The target is a bacterial FeoA-like domain protein, from a family associated with ferrous iron transport. The site takes in a loop and its flanking strands, a stretch near the N-terminus, and the start of a later helix.

Target sequence: MKSLLEIPAHTTVKIISVSGGKGSRRILAQLGMGIGSMIKIKRNAPFAGPLLIENHGASVAIGRGVAAKIMVEEI

The binder is an antibody Fv, with VH and VL each numbered sequentially.

Starting design: VH: EVQLVESGPGLVKPSETLSLTCTVSRFSISNEGWTWIRQPPGKGLEWIGGIADSGNAAYSSWAKSRVTISVDTSKNQFSLKLSSVTAADTAVYYCARAGELDPKGSYEFDLWGQGTLVTVSS VL: DIQMTQSPSSLSASVGDRVTITCQSIKSISSPYVGWYQQKPGKAPKLLIYEASKLHSGVPSRFSGSGSGTDFTLTISSLQPEDFATYYCAGEDRRSGTWTFGQGTKVEIK

Predicted structure:
Amino acid sequence: MKSLLEIPAHTTVKIISVSGGKGSRRILAQLGMGIGSMIKIKRNAPFAGPLLIENHGASVAIGRGVAAKIMVEEI
Amino acid sequence: EVQLVESGPGLVKPSETLSLTCTVSRFSISNEGWTWIRQPPGKGLEWIGGIADSGNAAYSSWAKSRVTISVDTSKNQFSLKLSSVTAADTAVYYCARAGELDPKGSYEFDLWGQGTLVTVSS
Amino acid sequence: DIQMTQSPSSLSASVGDRVTITCQSIKSISSPYVGWYQQKPGKAPKLLIYEASKLHSGVPSRFSGSGSGTDFTLTISSLQPEDFATYYCAGEDRRSGTWTFGQGTKVEIK
Repeated sequence: MKSLLEIPAHTTVKIISVSGGKGSRRILAQLGMGIGSMIKIKRNAPFAGPLLIENHGASVAIGRGVAAKIMVEEI
Repeated sequence: EVQLVESGPGLVKPSETLSLTCTVSRFSISNEGWTWIRQPPGKGLEWIGGIADSGNAAYSSWAKSRVTISVDTSKNQFSLKLSSVTAADTAVYYCARAGELDPKGSYEFDLWGQGTLVTVSS
Repeated sequence: DIQMTQSPSSLSASVGDRVTITCQSIKSISSPYVGWYQQKPGKAPKLLIYEASKLHSGVPSRFSGSGSGTDFTLTISSLQPEDFATYYCAGEDRRSGTWTFGQGTKVEIK
């Protein structure tokens, strides 16, 4: 089980848990994601750039602070 | 072939600001990431900071309070400003590209300038 | 910032020797975020290995990388005259986006 931050681009993962505060879970819920959701990392940016993910065909940018709290399993 | 060339003053007085420019040829600076690394004489490599194509920058912990990295897309250049220099800032300064080596999203410093020595001395 | 510690800091070897250099970080680093660099005197560094184990374009097959977690290794299977140089590992802290080089390993002619 790894943090979403550690997953290479073009990898599909399942959200296993979300650690940290209620803000992280709310951000995910607003994006239609939660535990059990299957998402794909489209692009990892260098340095402090955000992660670009795909959820049900839609592209969404996630900041590193939120991504660090999302634990996933590769499929 | 893509080339990076560092330019700027080779001598800077203590307490002043070190200012360097990296000129990128045959590749658009709006792509990939761009970084500065330095090497004090006889010592190892020290990462200073970098800037992503999104405009987000990251800096080493020692650099955060003194360093600004910025991009000038019209000139295809990125720059380093390091304020309040001391003799400890004497080093060869390299600019480099943080290139995407694999579609899987790994980035590494795959292209380097030749380096420029900056001496801090009164 | 993560801390990368290389071992040894220097070594002497003969042409044809097998050379092993290690790099250890305080925190676990995923393999895609570890690289190895070679630097010859008076020259800029150049990338040898990315993603802990993948050879960069044009790098001879005598170079190999391995490791995961906190421990990473660069191996030169049969040292050549052009391999006498200083070698650096580098790792990225994905949370902050910061990078750290190891202190370097100088490989010298015996």

Every structure and outcome here is a computed prediction, and none is a laboratory measurement. Initially, target F47 sits among VH T35, W47, A58, A98 and F109 and VL W99. Target R43 forms a salt bridge with VH D53, and target R64 with VL E92. Each trial is compared with the parent sequence, the best design up to that point.

## Trial 1: CDR-H3 and VL aromatics

The substitutions are VH P103E and K104D with VL Y33D and W99F. P103 and K104 make backbone hydrogen bonds to target H10 and A9, Y33 grazes target E6–P8 and N44, and W99 rests against F47.

The predicted hold on the target is looser. F99 still meets F47, but both backbone bonds disappear, as does the R43 salt bridge. These losses may explain the decline, though no single substitution is isolated.

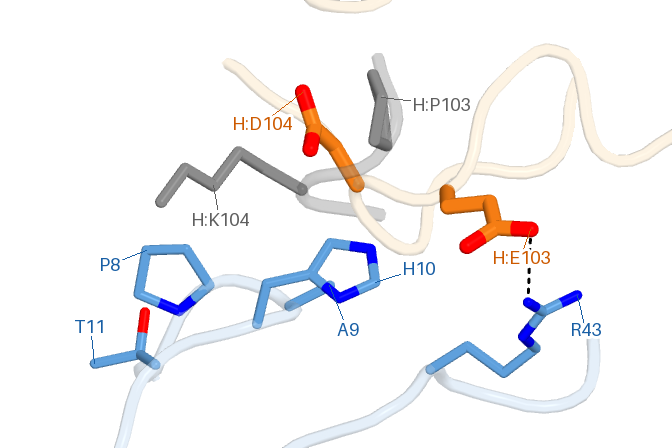
VH K104D and P103E near target P8, A9 and H10, with old side chains gray, new ones orange and target residues blue. These views use one predicted model apiece and draw its polar contacts as dashes; the text counts only contacts that most of the models share.

## Trial 2: Arginines and a glycine

VH G105R joins VL S30G, Y33R and G97R. All four original residues touch the target only lightly, G97 at F47, A48 and R64.

The set is predicted to be affinity-neutral, so the parent sequence stays. R105 lies against target P8, and R97 hydrogen-bonds to N44 and A45 but sits near the like-charged R64. VH Y107 and VL R94 lose hydrogen bonds, so gains and losses may cancel.

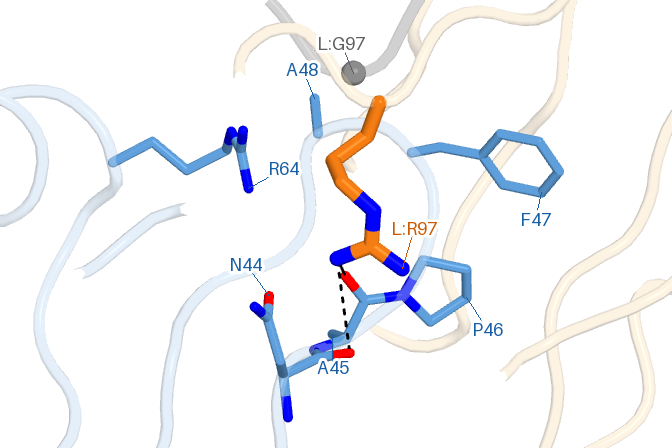
VL G97R near target N44, A45, F47 and R64.

## Trial 3: CDR-L1

VL I29L replaces a residue with no stable target contact.

The variant is expected to bind better than the parent sequence, and takes its place. Leucine makes no stable contact either, so the contacts do not explain the gain. An effect on loop shape is possible.

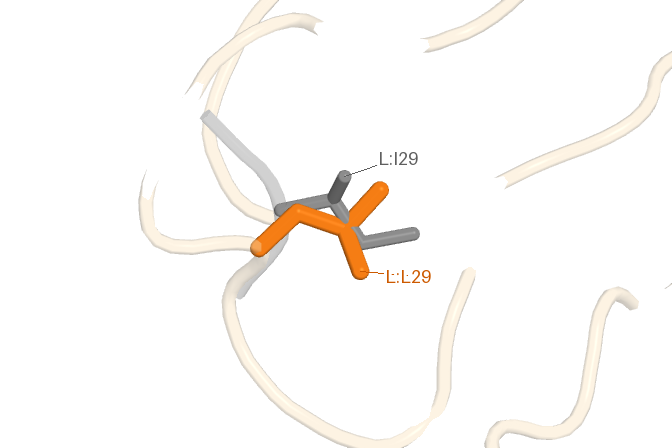
VL I29L, with the old binder laid onto the new pose and no target residue close enough to draw.

## Trial 4: Both CDR3 loops

VH P103Q accompanies VL G97Y. In this parent sequence, P103 brushes target A9 and H10, and G97 brushes F47, A48 and R64.

Predicted binding deteriorates. Q103 makes a backbone hydrogen bond to H10 and Y97 leans on A48 and R64, but the salt bridge from VL E92 to R64 is lost. The tyrosine may disturb that charge pair.

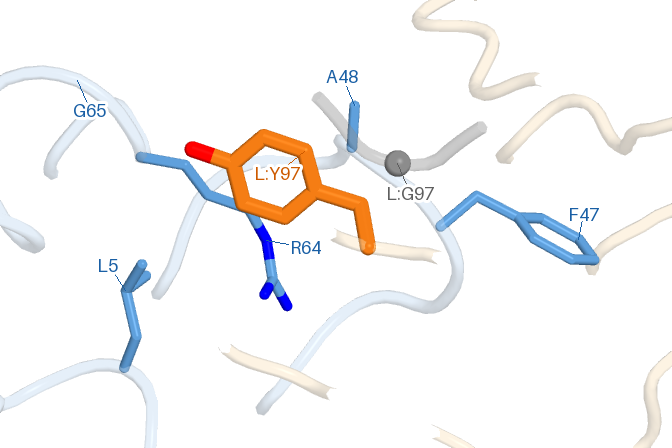
VL G97Y near target F47, A48 and R64.

## Trial 5: Across VH

The substitutions are VH T35Y, I51K, N56K and F109M. T35 and F109 contact target F47, I51 grazes it, and N56 lies against A48 and G49.

The computed effect on binding is strongly unfavorable. No reliable pose emerges, so new contacts cannot be read. Crowding around F47 is one plausible cause among several.

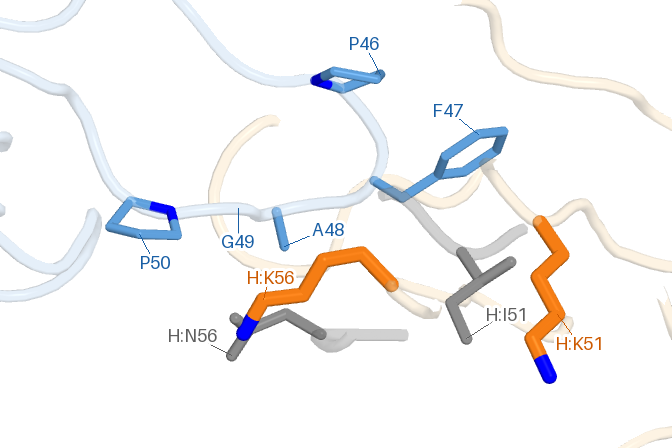
VH N56K and I51K near target F47, A48 and G49.

## Trial 6: VH position 50

VH G50F puts an aromatic ring where glycine only just reaches target F47.

The modelled hold becomes far looser, and the complex cannot be placed with confidence. This substitution acts alone, suggesting that glycine leaves room that F47, or the surrounding antibody, needs.

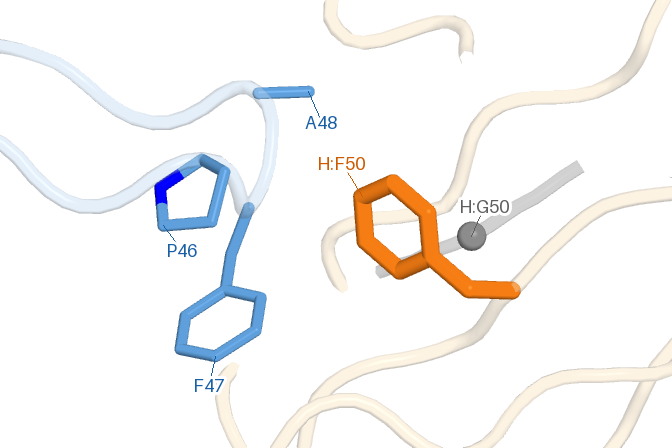
VH G50F near target P46, F47 and A48.

## Trial 7: CDR-H2 and CDR-L3

VH A57P is paired with VL G97E. A57 skims target A48, while G97 skims F47, A48 and R64.

The pair is predicted to reduce affinity sharply. E97 gains a salt bridge to R64, but P57 has no stable contact and neighboring VH N56 leaves A48 and G49. Proline may distort CDR-H2, costing more than the new charge pair returns.

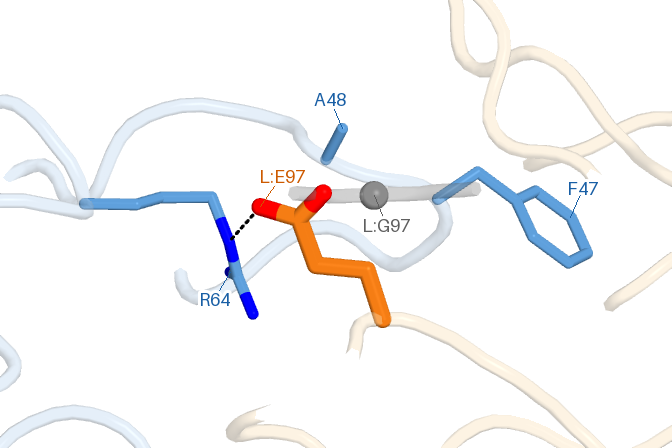
VL G97E near target F47, A48 and R64.

## Trial 8: VH position 35

VH T35I changes a threonine that sits against target F47.

This variant is expected to fall short of the parent sequence in binding. Isoleucine still touches F47, but VH A98 no longer does, and the R43 salt bridge goes. Even modest extra bulk may shift the ring in its pocket.

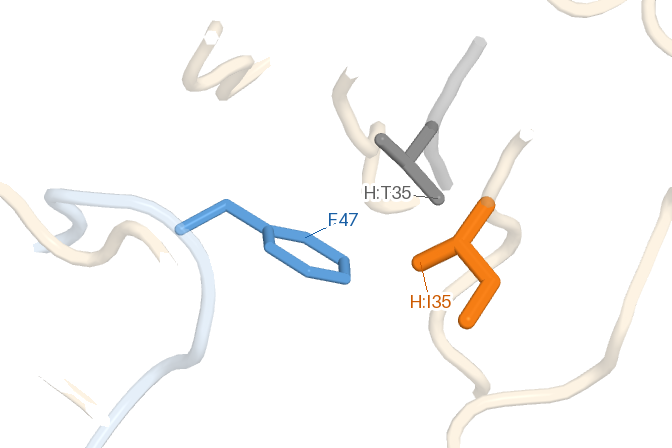
VH T35I beside target F47.

## Trial 9: Two CDR-H3 positions

The substitutions are VH K104H and Y107T. K104 contacts target P8 and makes backbone bonds to A9 and N44. Y107 covers N44–P46 and hydrogen-bonds to the N44 backbone.

Predicted binding improves, and this becomes the parent sequence. H104 rests on R43 and pairs backbones with N44, while T107 keeps only P46. VL P32 now meets E6 and P8, and VL Y33 bonds to the A9 backbone. The gain may come from CDR-L1 settling closer as CDR-H3 shifts.

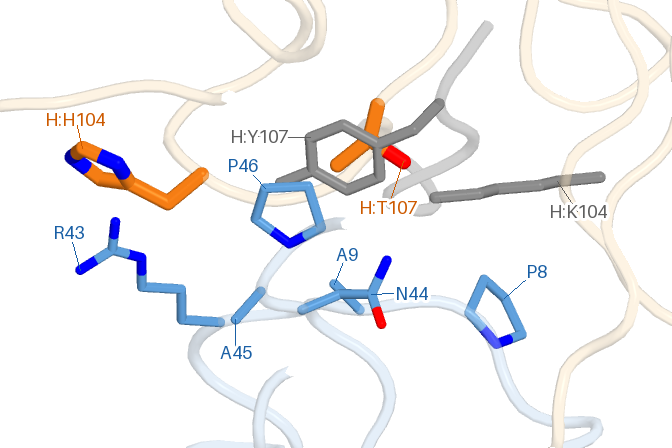
VH Y107T and K104H near target P8, R43, N44 and P46.

## Trial 10: CDR-H1 and CDR-H3

VH G33A comes with the reversion VH T107Y. G33 lightly touches target P46 and F47, and T107 contacts P46.

The modelled effect on binding is very unfavorable. A33 presses on F47 and Y107 hydrogen-bonds to R43, but VL P32 loses E6 and VL Y33 loses A9 and N44. Either substitution could be displacing the target from CDR-L1.

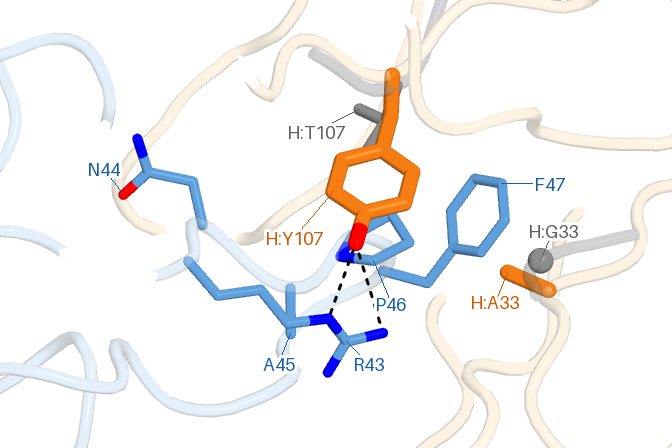
VH T107Y and G33A near target R43, P46 and F47.

## Trial 11: Loops of both chains

VH G33R and F109L join VL Y33L and R95P. G33 and F109 border target F47, Y33 bonds to A9 and contacts N44, and R95 grazes L5, R64 and A68.

The predicted hold is much looser, with no dependable pose. Leucine cannot supply tyrosine's hydroxyl, and arginine may crowd F47, but the causes cannot be separated.

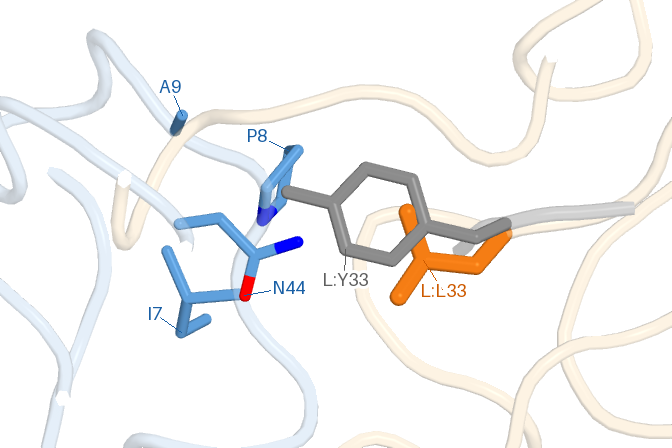
VL Y33L near target P8, A9 and N44, with the variant laid onto the earlier design's pose.

## Trial 12: CDR-H3 and CDR-L2

The substitutions are VH L101G, S106I and T107Y with VL S53T. Only T107 has a stable target contact, with P46.

The set is predicted to enhance affinity and becomes the parent sequence. Y107 lies against N44 and P46 and hydrogen-bonds to R64. G101 grazes A9, while I106 and T53 have no stable contact. Unchanged VH E100 now engages R43 and the N44 backbone, perhaps because glycine lets the loop rearrange. T107Y also appears in trial 10, so its value probably depends on the accompanying substitutions.

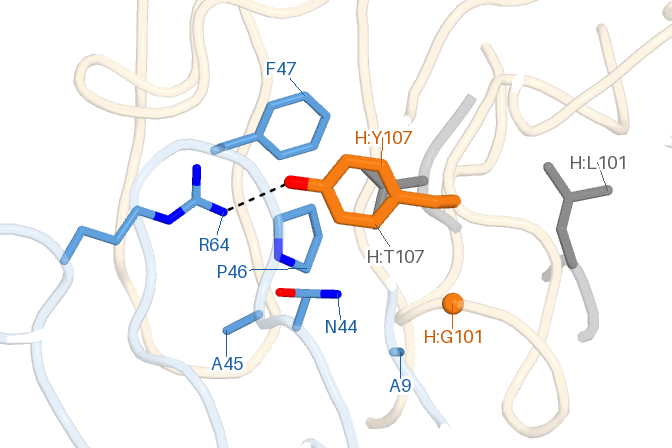
VH T107Y and L101G near target A9, N44, P46 and R64.

## Trial 13: CDR-H1 and CDR-L3

VH W34L accompanies VL R94W. W34 barely reaches target F47. R94 hydrogen-bonds to the L5 backbone and N44, and bonds through its own backbone to R64 despite their like charges.

The variant is expected to bind far less well than the parent sequence. W94 contacts L5 and keeps the R64 bond, but the other hydrogen bonds vanish. VH T35 also loses F47, so W34L may contribute by unsettling the pocket.

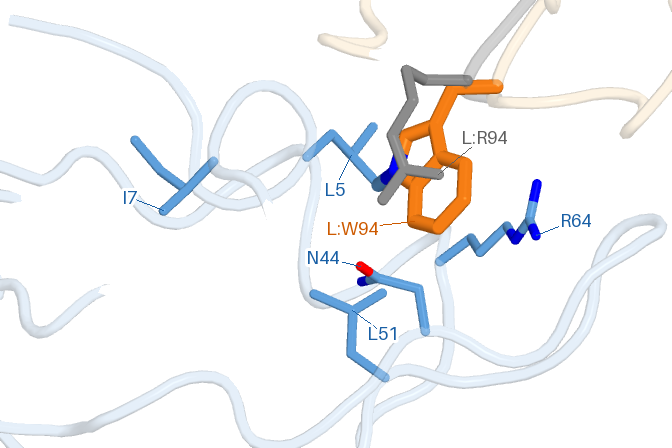
VL R94W near target L5, N44 and R64.

## Trial 14: An aspartate in VH

VH T35D replaces the threonine that contacts target F47.

Predicted binding deteriorates severely, and no trustworthy pose remains. Aspartate is close to threonine in size, so the likely cost is burying a charge beside a nonpolar ring.

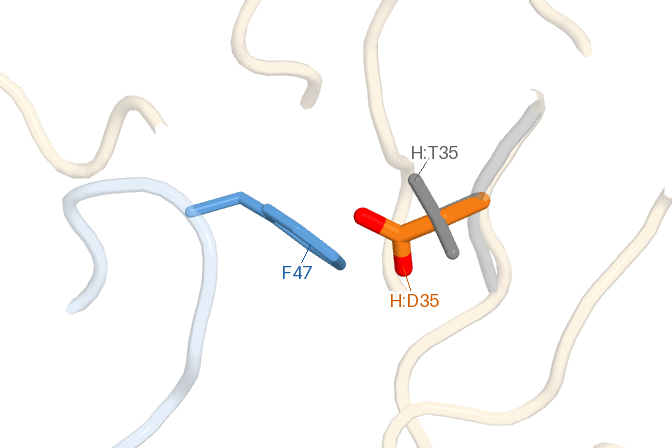
VH T35D beside target F47, with the variant laid onto the earlier design's pose.

## Trial 15: Three loops

VH I51V, E100M and Y107M join VL D93G. I51 grazes target F47, and D93 grazes R64. E100 forms a salt bridge with R43, and Y107 hydrogen-bonds to R64.

The computed effect on binding is unfavorable. Both methionines lie against the target loop, and M100 keeps the backbone bond to N44. The salt bridge and the tyrosine's hydrogen bond are gone, however, suggesting that packing alone does not replace them.

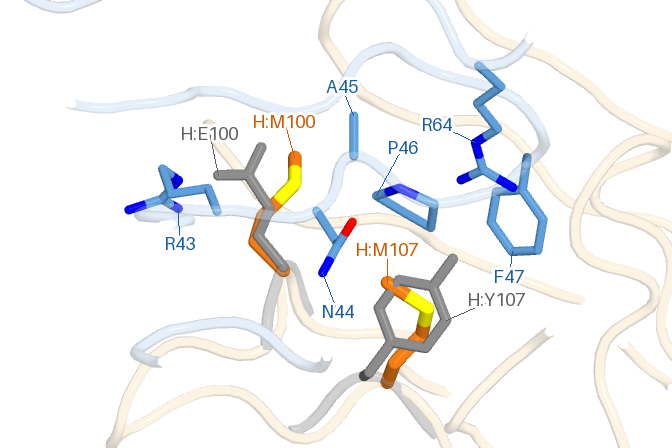
VH E100M and Y107M near target R43, N44, P46 and R64.

## What the target asks of a binder

The best design comes from trial 12 and is predicted to bind far better than the start, with a confidently modelled interface. It carries VH L101G, K104H and S106I and VL I29L and S53T, with VH Y107 restored.

Final design: VH: EVQLVESGPGLVKPSETLSLTCTVSRFSISNEGWTWIRQPPGKGLEWIGGIADSGNAAYSSWAKSRVTISVDTSKNQFSLKLSSVTAADTAVYYCARAGEGDPHGIYEFDLWGQGTLVTVSS VL: DIQMTQSPSSLSASVGDRVTITCQSIKSLSSPYVGWYQQKPGKAPKLLIYEATKLHSGVPSRFSGSGSGTDFTLTISSLQPEDFATYYCAGEDRRSGTWTFGQGTKVEIK

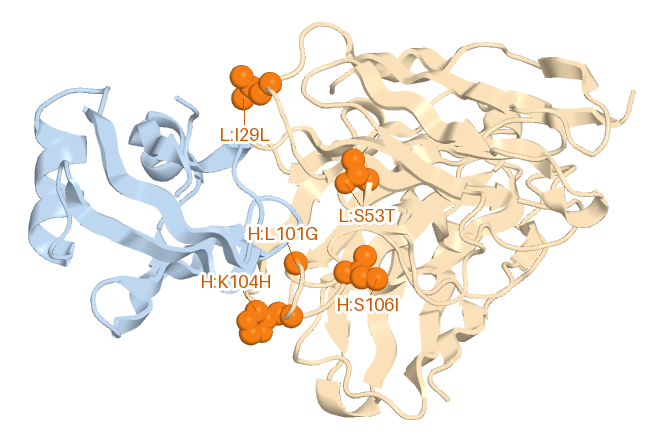
The final complex, with the target pale blue, the binder pale orange and side chains that differ from the start as orange spheres.

The predictions favor a snug, uncharged pocket for target F47, lined by VH T35, W47, A58, A98 and F109 and VL W99. Single substitutions argue against added bulk at VH 35 or 50 and against aspartate at VH 35. Combined trials also suggest keeping VH G33 small and avoiding proline at VH 57.

Around that pocket, the predictions favor polar partners, although most of this evidence comes from grouped substitutions. Acidic VH E100 and VL E92 pair with target R43 and R64. VH Y107 covers P46 while bonding to R64, and VL Y33 and R94 link N44 to the backbone at A9 and L5. Variants that trade these hydrogen bonds and charge pairs for nonpolar contact are predicted to bind less well.